# Substitutions in a minibinder against a putative Gordonia hydrolase

The target is a putative hydrolase from Gordonia.

Target sequence: MAMTTLDPHTALIVIDMQRGIALRDNLAPHPASEIIDRAGRLVDRFRTYGRLVVLVNVDAVPPGRTDRNAGAVRPRLSEESTEFIDEFAPEPTDLVVTKHSRSAFAGTGLADDLRSRGITQVVVVGIASGAGVESTARDAHEAGFNVTLPTDAMTDSIGERHAHSVREVFPEIAETGSTADLLELLDAAAQ

Starting minibinder: SSADALAQIYFAVALGDARNEEDVEDLIDWLKELYREGEATEEEFREFLDWLLQVLDHMKRRR

A model of the two together, with the target as the first chain:
Amino acid sequence: MAMTTLDPHTALIVIDMQRGIALRDNLAPHPASEIIDRAGRLVDRFRTYGRLVVLVNVDAVPPGRTDRNAGAVRPRLSEESTEFIDEFAPEPTDLVVTKHSRSAFAGTGLADDLRSRGITQVVVVGIASGAGVESTARDAHEAGFNVTLPTDAMTDSIGERHAHSVREVFPEIAETGSTADLLELLDAAAQ
Amino acid sequence: SSADALAQIYFAVALGDARNEEDVEDLIDWLKELYREGEATEEEFREFLDWLLQVLDHMKRRR
Repeated sequence: MAMTTLDPHTALIVIDMQRGIALRDNLAPHPASEIIDRAGRLVDRFRTYGRLVVLVNVDAVPPGRTDRNAGAVRPRLSEESTEFIDEFAPEPTDLVVTKHSRSAFAGTGLADDLRSRGITQVVVVGIASGAGVESTARDAHEAGFNVTLPTDAMTDSIGERHAHSVREVFPEIAETGSTADLLELLDAAAQ
Repeated sequence: SSADALAQIYFAVALGDARNEEDVEDLIDWLKELYREGEATEEEFREFLDWLLQVLDHMKRRR
């Protein structure tokens, strides 16, 4: 399904392009280099046109028990591992959010910050499609934002998880399309 | 770098990439290799190993 609309006030939310996550070589369907390129082009275009870029890193996950974790005390992550990779170094006009869970909205105040800036639409990209990207997109939709997802600018460590999100989740909460289509909308809006 | 490798181990469990006992055992083997090669400190090794062993034990108990 093609993207139809670029709102006048759109933010780009870039999920977890950080050293401990983005430099892995086991990402699917898209390798890290493709996501770095595509998300980087979007970041550059948003900055050029004066649209808000939100850079998100993660330093923790929720502590609750799951089938795969007894809720044990986790080791500390180094500050280095949570740093944005050089390709996504923050600039003064960017908003930086450190999240402690899957969703960039959970406990961060992001929704209120975006509303205070008059943002009505968010574009979500990054890693991982079926984890932080999906959780963020769901929360954005629940918070009333128009959500747009260039699915070639996101990837996962589990290719089937990415495919499930794209096929079964994203159509109900967002408009999906390509990075190229979004870049065309951005360029057209700047005319 | 050693920080990058330790973070990859952390998120493999925390983000669900390690789906079963075999995956966690592979992470433990990787951690041991990092320690042998001097890429992880004794403190880092102990913290991560204790944690991974608890994860593995939890998975075993659910069977």

Nothing here was measured: all structures and effects on binding are computed predictions.

## Trial 1: V55I

V55I, in the binder's third helix, ranks better than the starting design and is carried forward. Valine and isoleucine both merely graze target R68. Elsewhere, binder Q8 gains contact with target G20 while binder A3 loses it with target E80. These contacts do not explain the improvement.

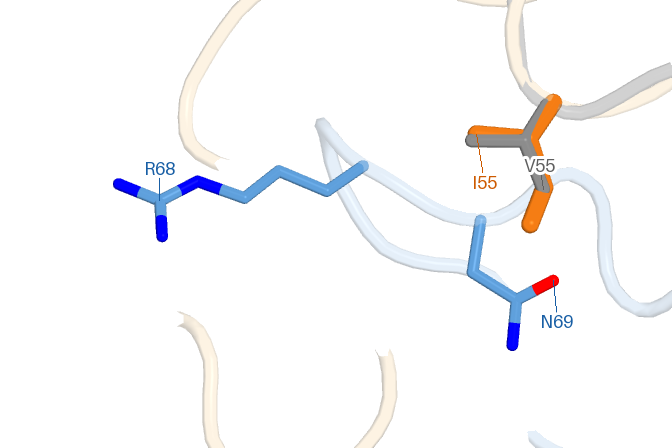
V55I beside target R68 and N69, with the old side chain gray, the new one orange and target residues blue. These views use one predicted model apiece and draw its polar contacts as dashes; the text follows the consensus of the predictions, so the two can differ.

## Trial 2: A3S, Q8A, L15N

With A3S, Q8A and L15N in the first helix, predicted binding is weaker than for the parent, the best design so far. S3 adds a hydrogen bond to target S78, and N15 keeps the backbone hydrogen bond to target R161. A8, however, gives up glutamine's packing against target G20 and R24, one possible cost. The parent stays.

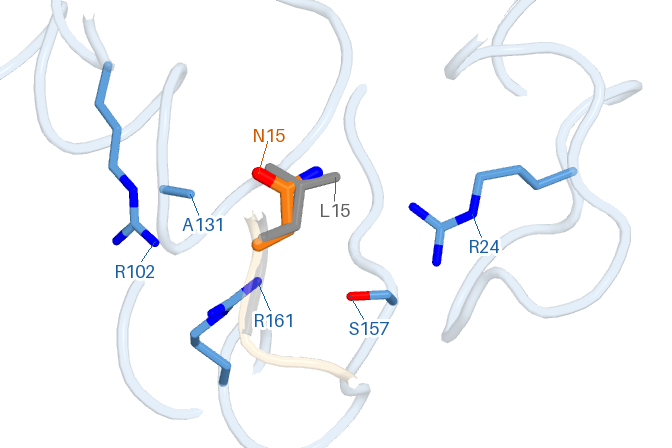
L15N with target R24, R102, A131, S157 and R161.

## Trial 3: Y10Q

Y10Q is predicted to be harmful and is dropped. The tyrosine, in the first helix, lies against target R74, P75 and L77. Glutamine retains the latter two and hydrogen-bonds to the P75 backbone, but loses R74. A broad aromatic face probably suits this patch better than a narrow polar chain.

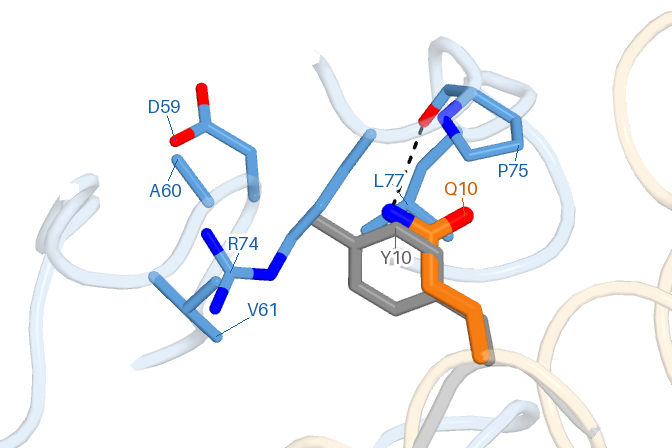
Y10Q with target V61, R74, P75 and L77 among its surroundings.

## Trial 4: Y10D, W51P, I55D

The combination of Y10D, W51P and I55D ranks worse and is discarded. D10 scarcely reaches the tyrosine's former partners, and P51 keeps target R74 but loses P75. D55 gains a salt bridge to target R74 and a hydrogen bond to the A70 backbone. These gains apparently cannot offset removing aromatic rings and placing proline in a helix.

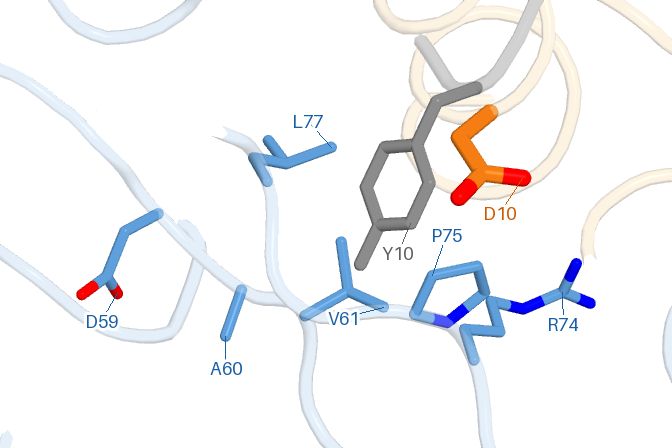
Y10D near target V61, R74, P75 and L77.

## Trial 5: D4I, F11W, Q54A

Together, D4I, F11W and Q54A are computed to be favorable, giving a new parent. I4 trades a salt bridge with target R19 for packing against R19, E80 and S81. W11 keeps phenylalanine's contacts with target I21, V58 and L77 and extends to V61, while A54 largely withdraws from target A72. Fuller nonpolar coverage by the first helix is a plausible cause, though no substitution is isolated.

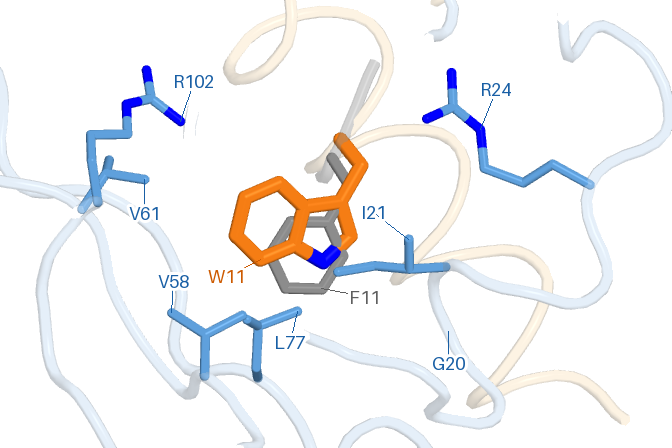
F11W among target residues including I21, V58, V61 and L77.

## Trial 6: G16K

Predicted binding weakens with G16K, so glycine stays. In the loop after the first helix, G16 makes a backbone hydrogen bond to target R68. Lysine loses it and only brushes target R68, I158 and R161. The loop may need glycine's conformational freedom, and nearby arginines could also disfavor a positive charge.

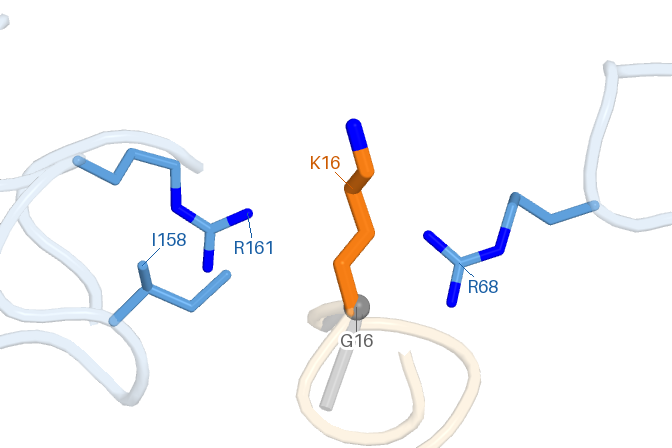
G16K with target R68, I158 and R161.

## Trial 7: D17V, R19M, W51L

D17V, R19M and W51L are jointly predicted to be deleterious and are not kept. In the loop, valine forfeits aspartate's salt bridge to target R24 and hydrogen bonds to N26 and S157. Binder M19 rests on target R68 as the arginine did, while L51 holds target P75 but loses R74. Either the lost polar network or the lost ring could be responsible.

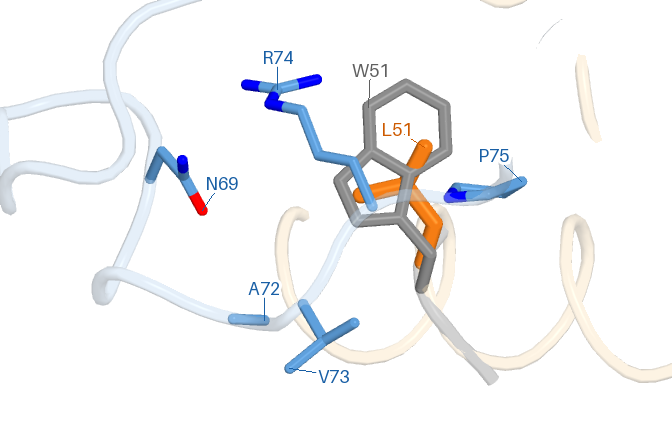
W51L beside target A72, R74, P75 and their neighbors.

## Trial 8: I4Q, A14L, F48L

The design carrying I4Q, A14L and F48L ranks far worse and is set aside. Q4 leaves target R19, E80 and S81 for L23. L14 preserves alanine's contacts with target V61 and R102, and L48 still meets target P75. However, binder Y10 loses target R74 and binder W11 loses target V61, suggesting that the first helix sits less well.

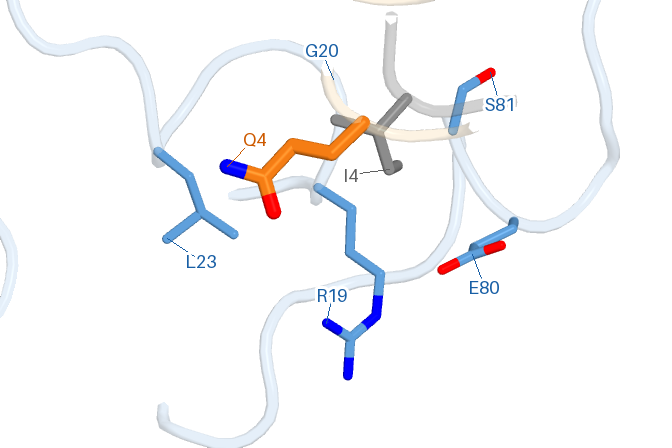
I4Q with target R19, G20, L23, E80 and S81.

## Trial 9: V13L, G16Y, A54S

V13L, G16Y and A54S prove unfavorable in the computation, leaving the parent in place. Binder positions 13 and 54 hardly engage the target before or after. Y16 packs against target R68 and I158 and hydrogen-bonds to R68, but glycine's backbone bond is gone. As with lysine, a side chain here may cost more than it supplies.

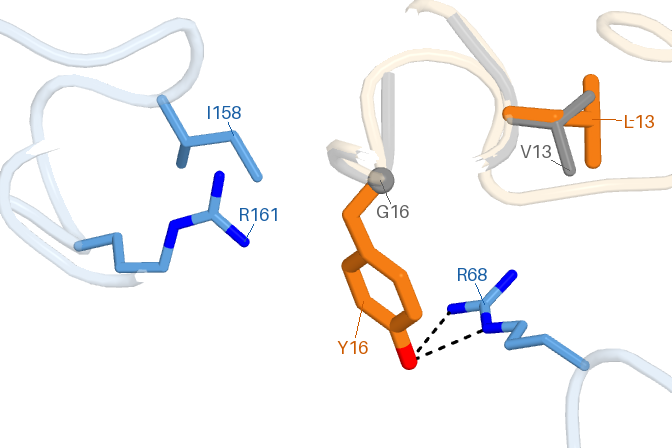
G16Y and V13L with target R68, I158 and R161.

## Trial 10: A3L, D17F, E47H

Predicted binding is much weaker with A3L, D17F and E47H, which are rejected. L3 touches target E80 as alanine did, and binder position 47 remains peripheral. F17 lies against target R24, N26 and S157 but cannot reproduce aspartate's salt bridge or hydrogen bonds. Binder G16 also loses its bond to target R68. Filling this polar site is probably no replacement for pairing with it.

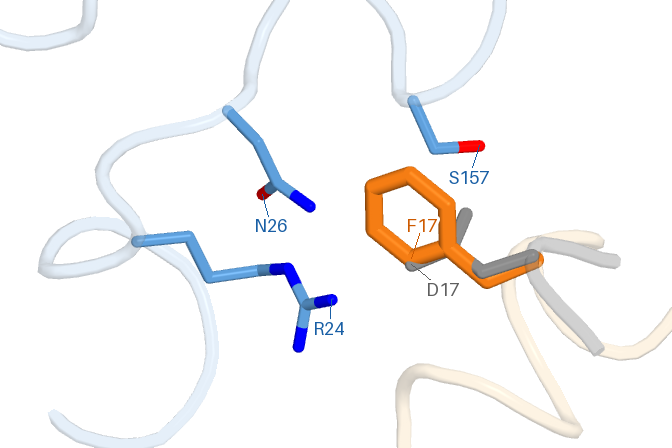
D17F with target R24, N26 and S157.

## Trial 11: I4F

On its own, I4F ranks worse, and isoleucine is retained. Like glutamine earlier, phenylalanine contacts target L23 instead of R19, E80 and S81. Hydrophobicity alone thus seems insufficient, and isoleucine's compact, branched shape may matter.

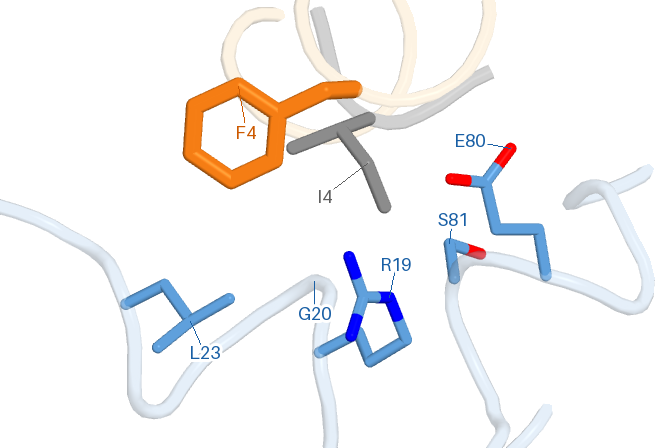
I4F with target R19, G20, L23, E80 and S81.

## Trial 12: M59F

M59F is predicted to be neutral and is not adopted. Either side chain, late in the third helix, rests against target R68. Small gains and losses elsewhere accompany the change, and the ring offers no evident advantage.

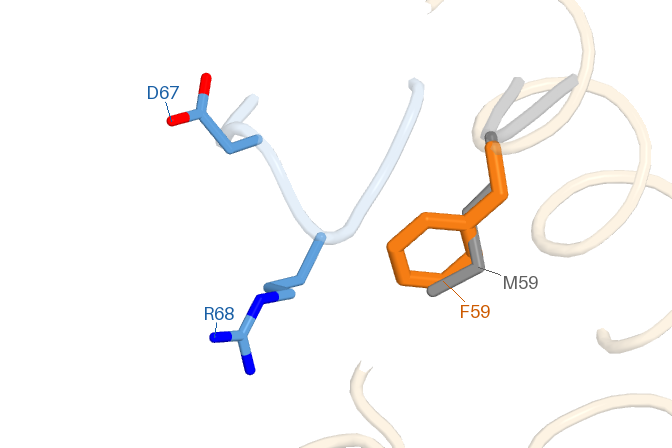
M59F with target D67 and R68.

## Trial 13: Y10D, L15E, H58Y

Combining Y10D, L15E and H58Y is computed to be strongly unfavorable, so the parent stands. D10 forms a salt bridge with target R74, and E15 forms one with R161 while losing a backbone bond to S157. Y58 keeps histidine's contacts and adds target R68. Binder W11, meanwhile, loses target L77. New charge pairs may not repay the loss of nonpolar side chains in the first helix.

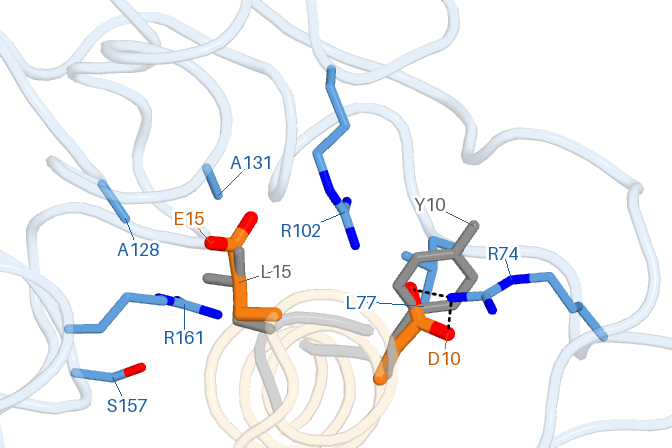
L15E and Y10D near target residues including R74, L77, S157 and R161.

## Trial 14: A14E, D17E, W51F

With A14E, D17E and W51F, predicted binding is stronger, and this design becomes the parent. E14 keeps alanine's packing on target V61 and backbone bond to R102, and adds a salt bridge to R74. E17 preserves the bonds to target R24, N26 and S157 while also packing against S157. F51 retains target R74 and P75 and gains A72, which binder A54 and I55 now contact too. The shared benefit may come from extending contacts while conserving the main existing ones.

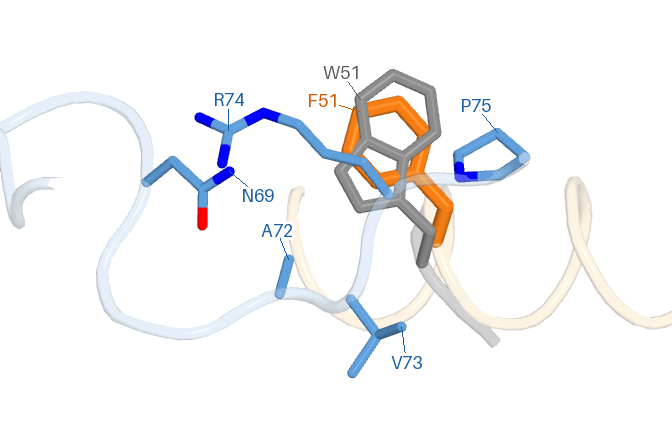
W51F beside target A72, R74, P75 and their neighbors.

## Trial 15: A3Q, E14W, R19Y

A3Q, E14W and R19Y rank far below the parent and are abandoned. Q3 gains a hydrogen bond to target S78, and binder Y19 reaches target R68. W14 packs against target V61, P62 and R102 but surrenders the salt bridge to R74. Binder F51, A54 and I55 all lose target A72, so the disturbance appears to extend to the third helix.

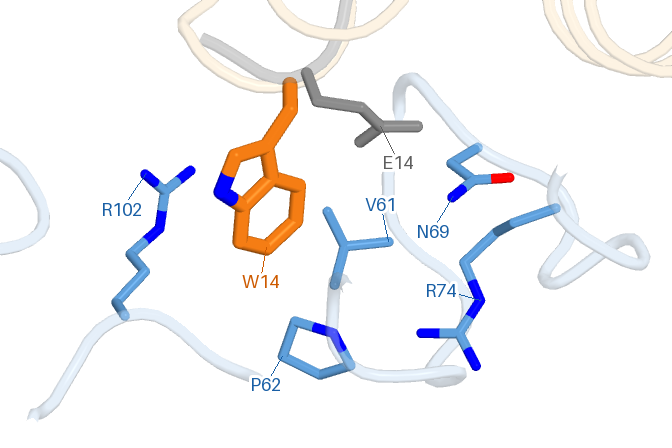
E14W with target V61, P62, N69, R74 and R102.

## Trial 16: E14K, E17D, I55Y

The set E14K, E17D and I55Y is predicted to be very harmful and goes no further. K14 loses the salt bridge to target R74, which it may now repel, and binder Y10 and F51 lose R74 too. D17 keeps its pairing with target R24 but drops the hydrogen bond to S157. Y55 contacts target R68 in place of N69 and A72. Charge reversal is a likely contributor, though it is not tested alone.

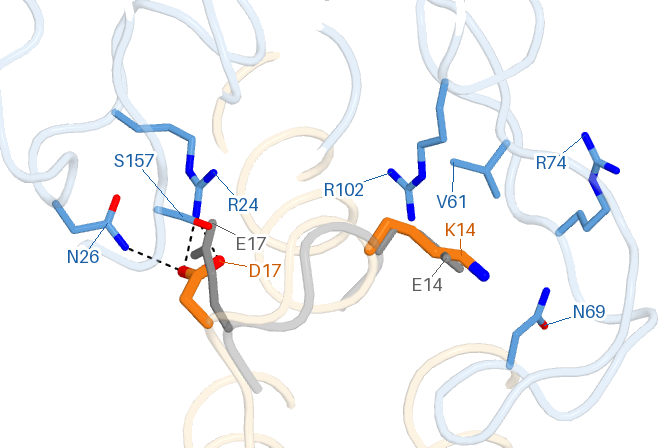
E17D and E14K with target residues including R24, N26, R74 and S157.

## Trial 17: E47A, A54W, H58L

E47A, A54W and H58L leave the ranking about the same, and the parent is kept. A47 exchanges a salt bridge with target R76 for packing on P75. W54 adds contact with target G71 and a hydrogen bond to the A70 backbone, while L58 loses histidine's bond to the target D67 backbone. These third-helix positions may be tolerant, or their effects may cancel.

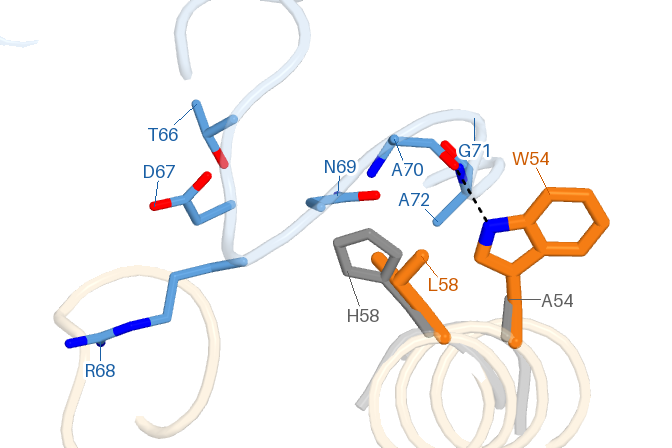
H58L and A54W along target residues T66 to A72.

## The final design

The best design comes from trial 14 and carries D4I, F11W, A14E, D17E, W51F, Q54A and V55I. It ranks far better than the start, and its interface is predicted with confidence.

Final sequence: SSAIALAQIYWAVELGEARNEEDVEDLIDWLKELYREGEATEEEFREFLDFLLAILDHMKRRR

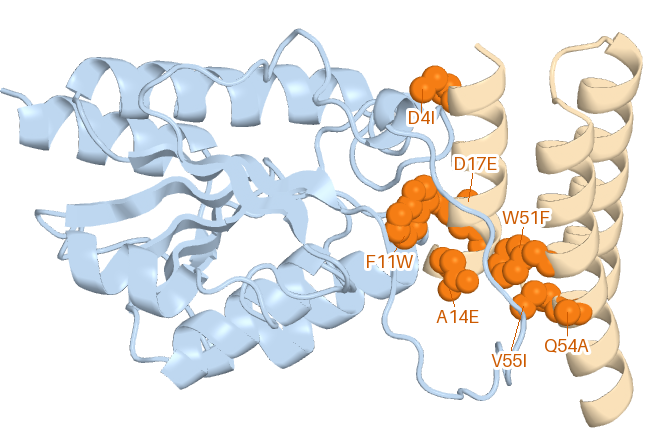
The final complex, with the target pale blue, the binder pale orange and side chains that differ from the start as orange spheres.

## What the target wants from a binder

The predictions favor nonpolar packing bordered by acidic side chains that reach target arginines. In the binder's first helix, they favor isoleucine at 4 against target R19, E80 and S81, tyrosine at 10 against R74, P75 and L77, and a large aromatic at 11 against I21, V58, V61 and L77. In the third helix, they favor an aromatic at 51 over target A72, R74 and P75, with isoleucine at 55.

For polar recognition, the favored pattern is glutamate at binder 14 for target R74, glycine at 16 beside R68, and an acid at 17 for R24, N26 and S157. The preferences at 11, 14, 17 and 51 rest on combined substitutions and are less certain. Binder position 59 accepts phenylalanine, and 47, 54 and 58 tolerate at least one joint change.

The predictions argue against replacing Y10 with a smaller polar residue, adding a large side chain at 16, putting phenylalanine at 4, making 17 hydrophobic, or placing lysine or tryptophan at 14. Extra salt bridges appear to be a poor bargain when they come at the expense of aromatic packing.